Client: This site mixes exposed tyrosines and aliphatic side chains with charged groups, so a binder must cover greasy patches without stranding charges. What are we working with?

Consultant: A nanobody against a YwqK family antitoxin from an Ignavibacteria bacterium. Nothing here is assayed; all structures and binding effects are model predictions.

Target: MNDQLHRENGPAVELTDGHKKWYLNGKLHRGDGPAVEYVNGSKHWYLNGIRHREDGPAIEYGNGDRLWYLNGELHREDGPAKERANGNKYWYLNGNEIEYDPATWDHRVQESHVENIMND

Starting nanobody: QVQLQESGGGLVQPGGSLRLSCAASGSIDDEASLGWYRQVPGKERELVATILGEGDISFADSARGRFTISRGNAKNTVYLQMNNLKPEDTAVYYCWSFLEGRPGADTWGQGTQVTVSS

Co-folded model of the target and the binder:
Amino acid sequence: MNDQLHRENGPAVELTDGHKKWYLNGKLHRGDGPAVEYVNGSKHWYLNGIRHREDGPAIEYGNGDRLWYLNGELHREDGPAKERANGNKYWYLNGNEIEYDPATWDHRVQESHVENIMND
Amino acid sequence: QVQLQESGGGLVQPGGSLRLSCAASGSIDDEASLGWYRQVPGKERELVATILGEGDISFADSARGRFTISRGNAKNTVYLQMNNLKPEDTAVYYCWSFLEGRPGADTWGQGTQVTVSS
């Protein structure tokens, strides 16, 4: 292991094992792309040490699995929060798996917004 | 903080097999990155195999076709099955984990020696 980081308090890239990691203030962080890029092509998004991505999956595995996270929790309002490469799909709101029903989904999403307001 | 403990190393004849185990203390995220690296003295540690999340598995070219990697049912254990071992597989093998808790740093076990007689 060669684990010399480029910077302790700013973005750093770890290149010696083929994986790339971006840090800010000692935490995984990258605002304009994945904060971890594995040598096999897996990409993982983090802000301030927490899995998070608003405009796409926060985890893109090299095998094709894709997972959506907001603030460290599986969450996606416009589709399944977990899409496996084999075609299986799973819906989550605020870390909770929801059995998908197109007739009730919008209501479940609105329920998740009320829950978030109460927790703020 | 996760701690990793390897087991299963030892002395083996060429063509033989060993199964390495790594047990993690504490809770491991389902989307954790786990794997095995190895190091020959005087050389840089090299990747052997990774298992990312539930099954995004990759191998170094030297291991492909001979080694397999898996997570145990409890998800806090990772195994490396090493078949058709060769003298060049002799090394200290390290269990590795990344992204367990904050701040998302690499975690390493103490290593287990694998020796394949020449």
């Amino acid at each position: 292991m060669n684990d010399q980081l480029h910077r302790e308090n700013g973005p750093a890239v770890e290149l010696t094992d083929g994986h790339k990691k971006w840090y800010l203030n000692g935490k995984l962080h990258r605002g304009d792309g994945p904060a971890v890029e594995y040598v096999n092509g897996s990409k993982h998004w983090y802000l301030n040490g927490i899995r998070h991505r608003e405009d796409g999956p926060a985890i893109e595995y090299g095998n094709g699995d894709r997972l959506w996270y907001l603030n460290g929790e599986l969450h996606r309002e416009d589709g399944p929060a977990k899409e496996r490469a084999n075609g299986n799909k799973y819906w989550y709101l605020n870390g909770n798996e929801i059995e998908y029903d197109p007739a009730t989904w919008d209501h479940r999403v609105q329920e998740s917004h009320v829950e978030n307001i109460m927790n703020d | 903080q996760v701690q990793l403990q390897e087991s299963g190393g030892g002395l083996v004849q060429p063509g033989g097999s060993l199964r390495l185990s790594c047990a993690a203390s504490g809770s491991i995220d389902d989307e954790a990155s786990l794997g095995w690296y190895r190091q020959v003295p005087g050389k840089e540690r090299e990747l052997v195999a990774t298992i990312l999340g539930e099954g995004d598995i990759s191998f170094a070219d030297s291991a492909r076709g001979r080694f397999t990697i898996s997570r145990g049912n409890a998800k806090n254990t990772v195994y490396l099955q090493m078949n058709n071992l060769k003298p060049e597989d002799t090394a200290v093998y390290y269990c590795w984990s990344f992204l367990e808790g904050r701040p998302g740093a690499d975690t390493w076990g103490q290593g287990t020696q694998v020796t394949v007689s020449s």

Numbering is sequential along each chain, not by an antibody scheme. Replaced residues are the binder's, and their partners are the target's.

Client: L99 in CDR3 rests against Y46. Would L99→R be worth keeping?

Consultant: No, predicted binding declines sharply. No reliable complex emerges, perhaps because a charge suits this position poorly. The start remains the baseline.

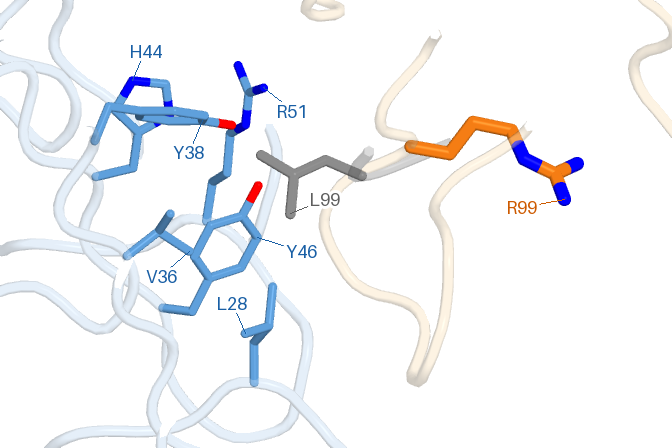
L99→R near target Y46 and R51, with the old side chain gray, the new orange and target residues blue. In every panel, a dashed line is a polar contact in that particular model; a bond that most other predictions lack is treated as absent in the text.

Client: E54 in CDR2 salt-bridges R84, and the backbone of G104 in CDR3 hydrogen-bonds to Y23. With E54→N and G104→A, is binding less or more avid?

Consultant: More avid, as modelled, so this becomes the baseline. The binder shifts: N54 packs against Y61 and hydrogen-bonds to N63, while A104 makes a backbone bond with G49. Binder R102 gains bonds to N71. These may outweigh the lost contacts, but neither replacement can take sole credit.

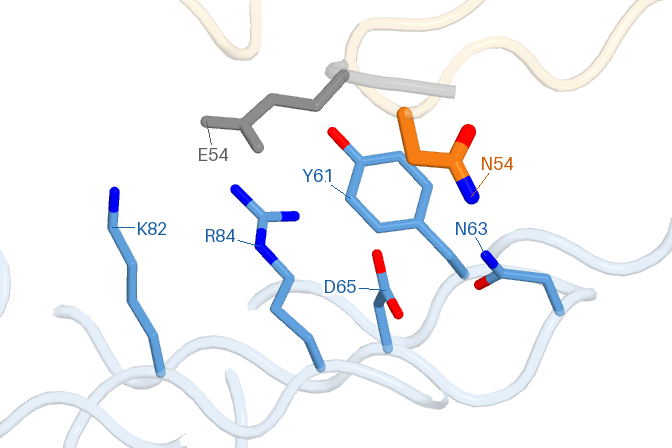
E54→N near target Y61, N63 and R84.

Client: E31 in CDR1 lies against I59 and L67, hydrogen-bonds to Y61 and pairs with R84. N54 contacts Y61 and N63. Do E31→W and N54→Y give better affinity?

Consultant: No, far poorer predicted affinity, with no trustworthy placement. Two large rings may crowd this region while sacrificing its polar bonds.

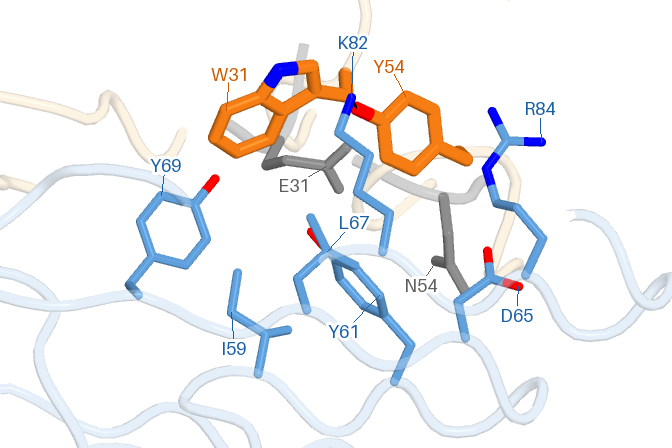
E31→W and N54→Y near target I59, Y61 and R84.

Client: In CDR2, G53 grazes Y61 and I57 has no lasting contact. Do G53→N and I57→L reduce binding?

Consultant: Yes, greatly, in the prediction. The binder finds no convincing position. Contacts don't explain it, though the loop may need glycine's flexibility.

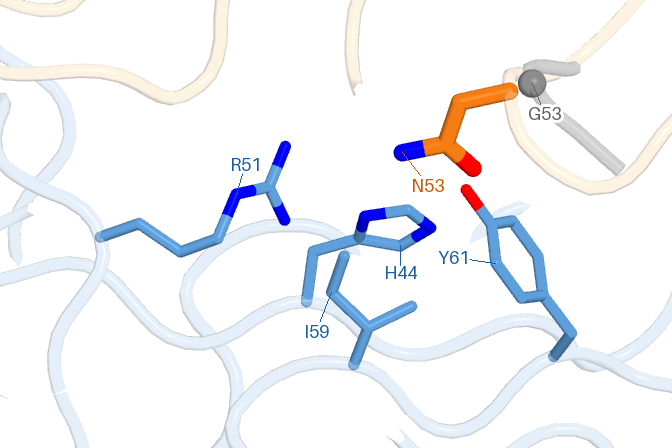
G53→N laid onto the earlier pose, near target I59 and Y61.

Client: E100 in CDR3 packs and hydrogen-bonds with Y46 and salt-bridges R51. True or false: E100→D binds less tightly.

Consultant: False; computed binding is roughly equal, and the baseline stays. The shorter acid holds no steady contact, while binder F98 picks up V36. The glutamate's bonds therefore seem dispensable.

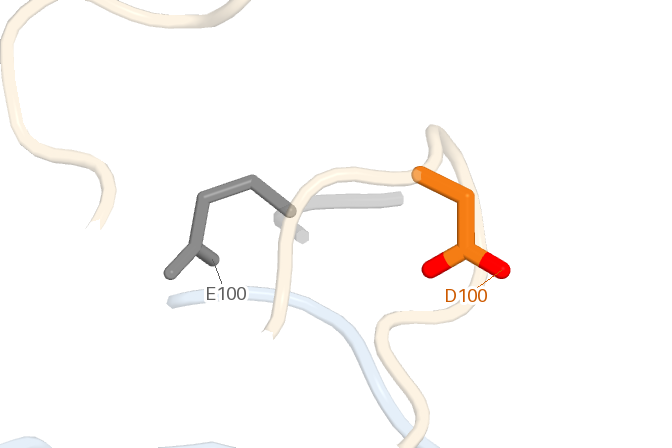
E100→D, with the old binder laid onto the new pose and no target residue close enough to draw.

Client: D56 in CDR2 brushes N40, Y61, G62 and N63; F98 in CDR3 sits against L28 and Y46. What would you expect from D56→V with F98→Y?

Consultant: Probably much weaker binding. No dependable complex forms. A hydroxyl beside L28 or a valine among polar groups could be responsible.

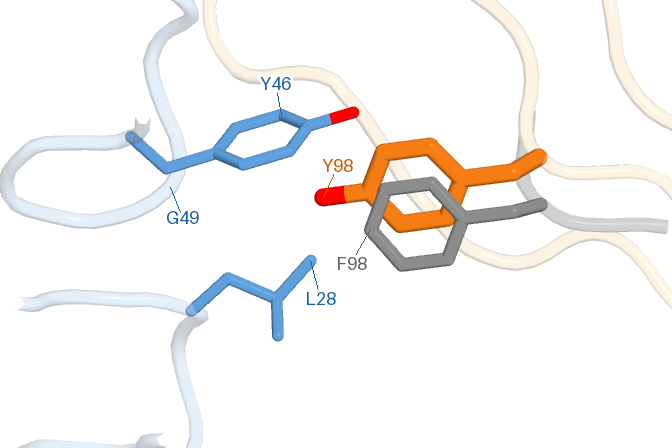
F98→Y near target L28, Y46 and G49.

Client: Back to E31, with its contacts to I59, L67, Y61 and R84. Is E31→R worth adopting?

Consultant: No, predicted binding falls steeply. The arginine lies against R84, positive beside positive, and the binder moves, losing its S33 bond to Y38. Repulsion in place of a salt bridge is the likely cause.

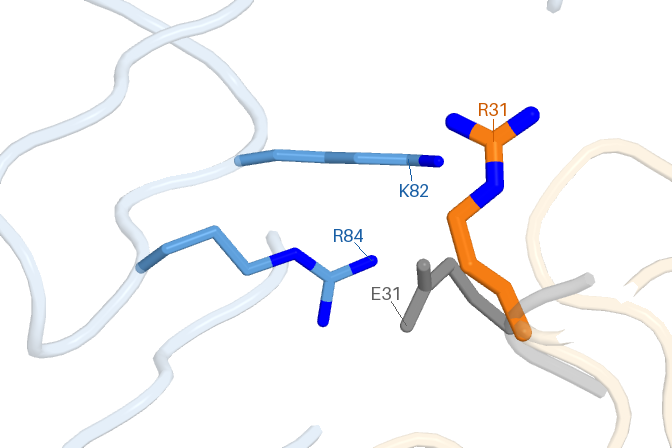
E31→R near target K82 and R84, with the old binder laid onto the new pose.

Client: S33 in CDR1 hydrogen-bonds to Y38. R102 in CDR3 leans on I50 and bonds to N71's side chain and backbone. With S33→V and R102→P, is binding less or more avid?

Consultant: Far less avid, by prediction. V33 meets Y38 without a hydroxyl to offer, and P102 hardly reaches I50. Losing hydrogen bonds at either position could account for it.

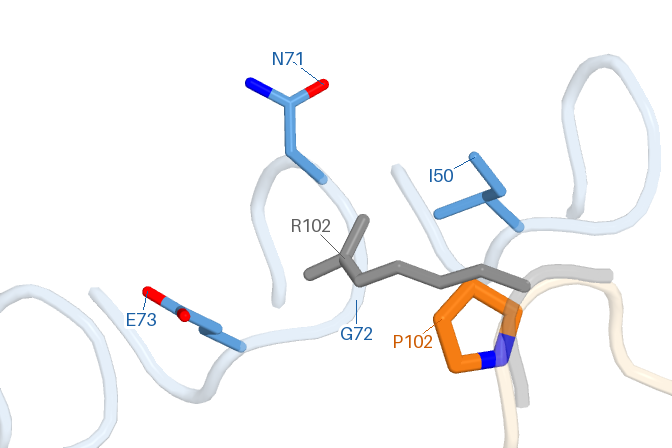
R102→P near target I50 and N71.

Client: L52 in CDR2 packs against Y38 and Y61, and N54 contacts Y61 and N63. Do L52→F and N54→V improve affinity?

Consultant: No, modelled affinity is much poorer. F52 keeps both tyrosines and adds N40, but V54 lies against R84 instead of bonding to N63. Binder S33 also loses its bond to Y38. Lost polar bonds may matter more than added packing.

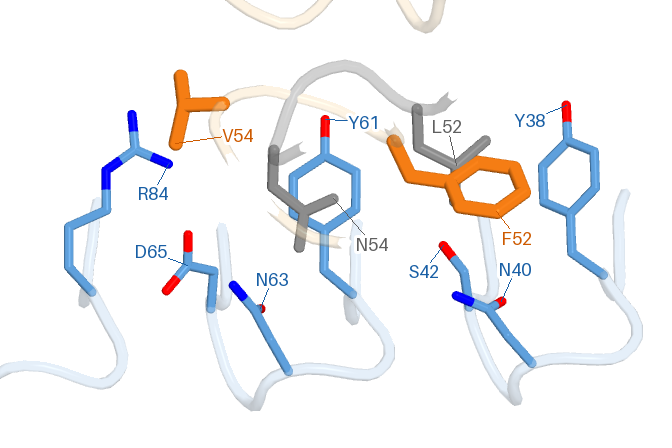
L52→F and N54→V near target Y38, Y61, N63 and R84.

Client: N54 holds Y61 and N63, while E100 holds Y46 and R51. Do N54→Y and E100→Y reduce binding?

Consultant: Yes, the predicted drop is large. Y100 spreads over V36, Y38, H44 and Y46 and bonds to Y38, while Y54 turns to R84. Binder R102 loses a bond to N71, and binder P103 leaves K27. The new rings may be displacing more useful contacts.

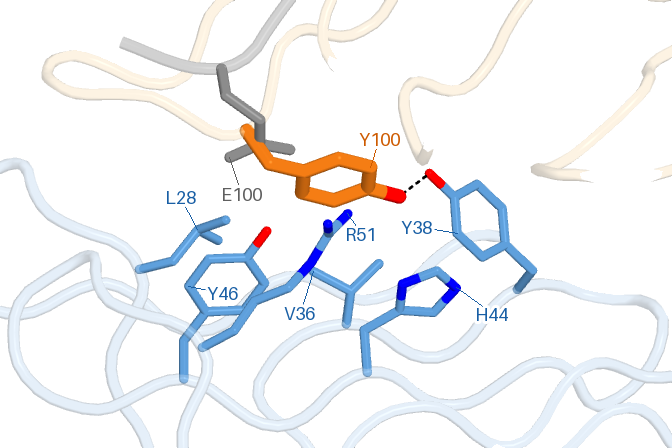
E100→Y near target V36, Y38, H44 and Y46, with the old binder laid onto the new pose.

Client: W96 in CDR3 skims K21 and Y38, and E100 engages Y46 and R51. True or false: W96→Y with E100→Q binds less tightly.

Consultant: True, as computed. Y96 hydrogen-bonds to K21, and Q100 keeps both partners without the charge. However, binder S33 loses its Y38 bond and binder R102 leaves I50. Since aspartate was tolerated at 100, the lost salt bridge alone is an unlikely explanation.

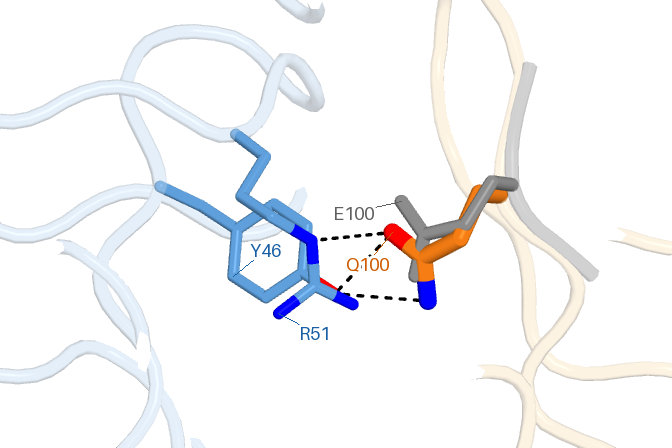
E100→Q near target Y46 and R51.

Client: F98 rests on L28 and Y46. What would you expect F98→L to do?

Consultant: Probably strengthen binding, and it becomes the baseline. L98 keeps only L28, but binder E100 now packs against R51 and binder D56 bonds to N63's backbone. A smaller hydrophobic side chain may let the surrounding interface settle.

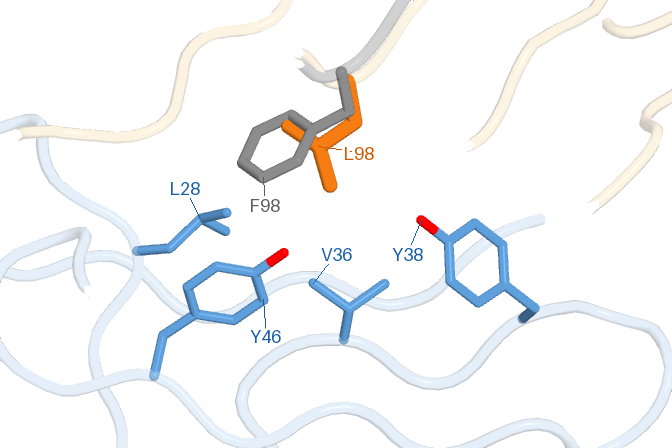
F98→L near target L28, V36, Y38 and Y46.

Client: N54 and D56 both hydrogen-bond to N63, and N54 also touches Y61. Are N54→K and D56→H worth keeping?

Consultant: No, predicted binding declines. H56 packs against Y61 and N63, while K54 only grazes R84. Both bonds to N63 disappear, as does binder T50's hold on H19, which plausibly explains the decline.

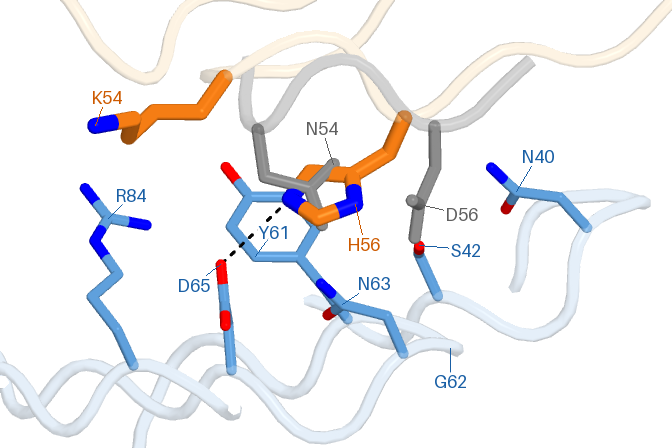
N54→K and D56→H near target Y61, N63 and R84.

Client: S33 packs and hydrogen-bonds with Y38. Is S33→T less or more avid?

Consultant: About equally avid in the model, so the baseline stands. Threonine preserves the hydroxyl and both interactions; its methyl apparently adds little.

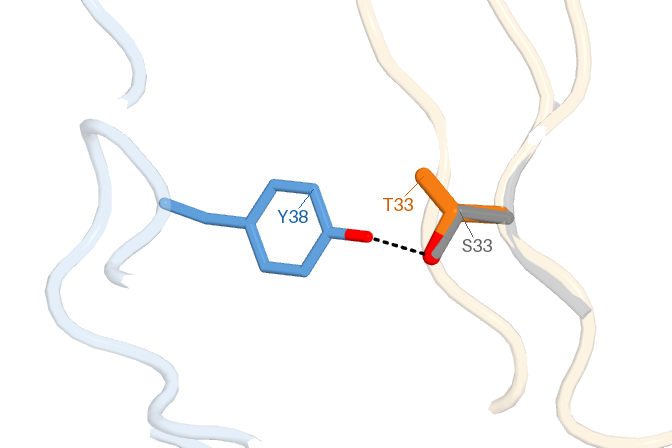
S33→T beside target Y38.

Client: S33 contacts Y38, and L52 contacts Y38 and Y61. Does S33→T with L52→Y give better affinity?

Consultant: Yes, better predicted affinity, and both enter the baseline. T33 keeps its bond, and Y52 packs against Y38 and N40. Binder L47 gains V39, and binder W96 gains H19. Because S33→T alone was neutral, Y52 probably drives the gain, perhaps by seating the binder more closely there. Phenylalanine came only alongside N54→V, so the hydroxyl's importance is unresolved.

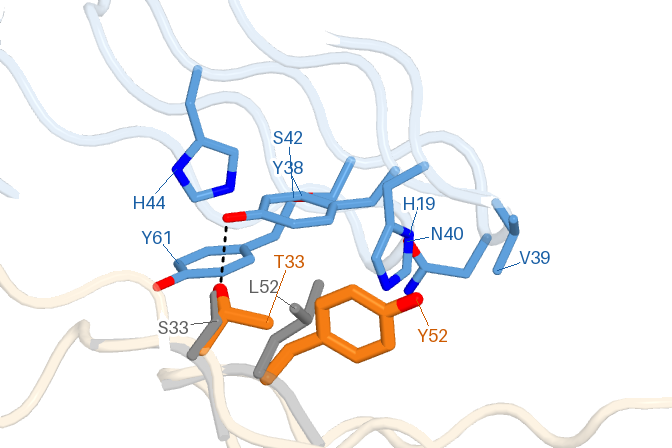
L52→Y and S33→T near target H19, Y38, V39 and N40.

Client: S58 in CDR2 lightly touches V39 and N40, and L98 packs against L28. Do S58→Y and L98→V reduce binding?

Consultant: Yes, modelled binding is reduced. Y58 covers V39 and N40, but V98 scarcely reaches L28, and binder T33 loses its Y38 bond. Valine may be too short, or the new ring may disturb the fit.

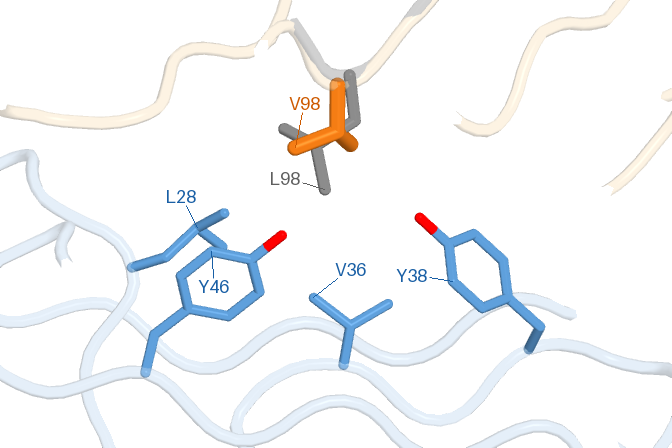
L98→V near target L28, V36, Y38 and Y46.

Client: Which design is best overall?

Consultant: The one carrying S33→T, L52→Y, E54→N, F98→L and G104→A. Its interface is confidently modelled, and its predicted binding is far better than the start's.

Final nanobody: QVQLQESGGGLVQPGGSLRLSCAASGSIDDEATLGWYRQVPGKERELVATIYGNGDISFADSARGRFTISRGNAKNTVYLQMNNLKPEDTAVYYCWSLLEGRPAADTWGQGTQVTVSS

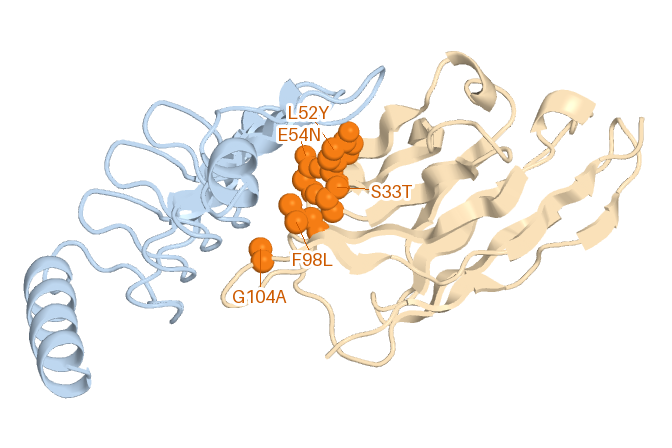
The final complex, with the target pale blue, the binder pale orange and side chains differing from the start as orange spheres.

Client: What does this target want from a binder?

Consultant: The predictions favor an acid at binder position 31 facing target R84, a small hydroxyl at 33 for Y38, tyrosine at 52 against Y38 and N40, and leucine at 98 against L28. They also support N54 bonding to N63, R102 reaching N71 and A104's backbone meeting G49, though these come from combined replacements. Binder L47, T50 and W96 cover target H19, and binder D106 pairs with K21. Position 100 accepts either acid.

Avoid arginine at 31 or 99. Be wary of bulky or greasy residues at 54, and of extra packing that costs existing hydrogen bonds.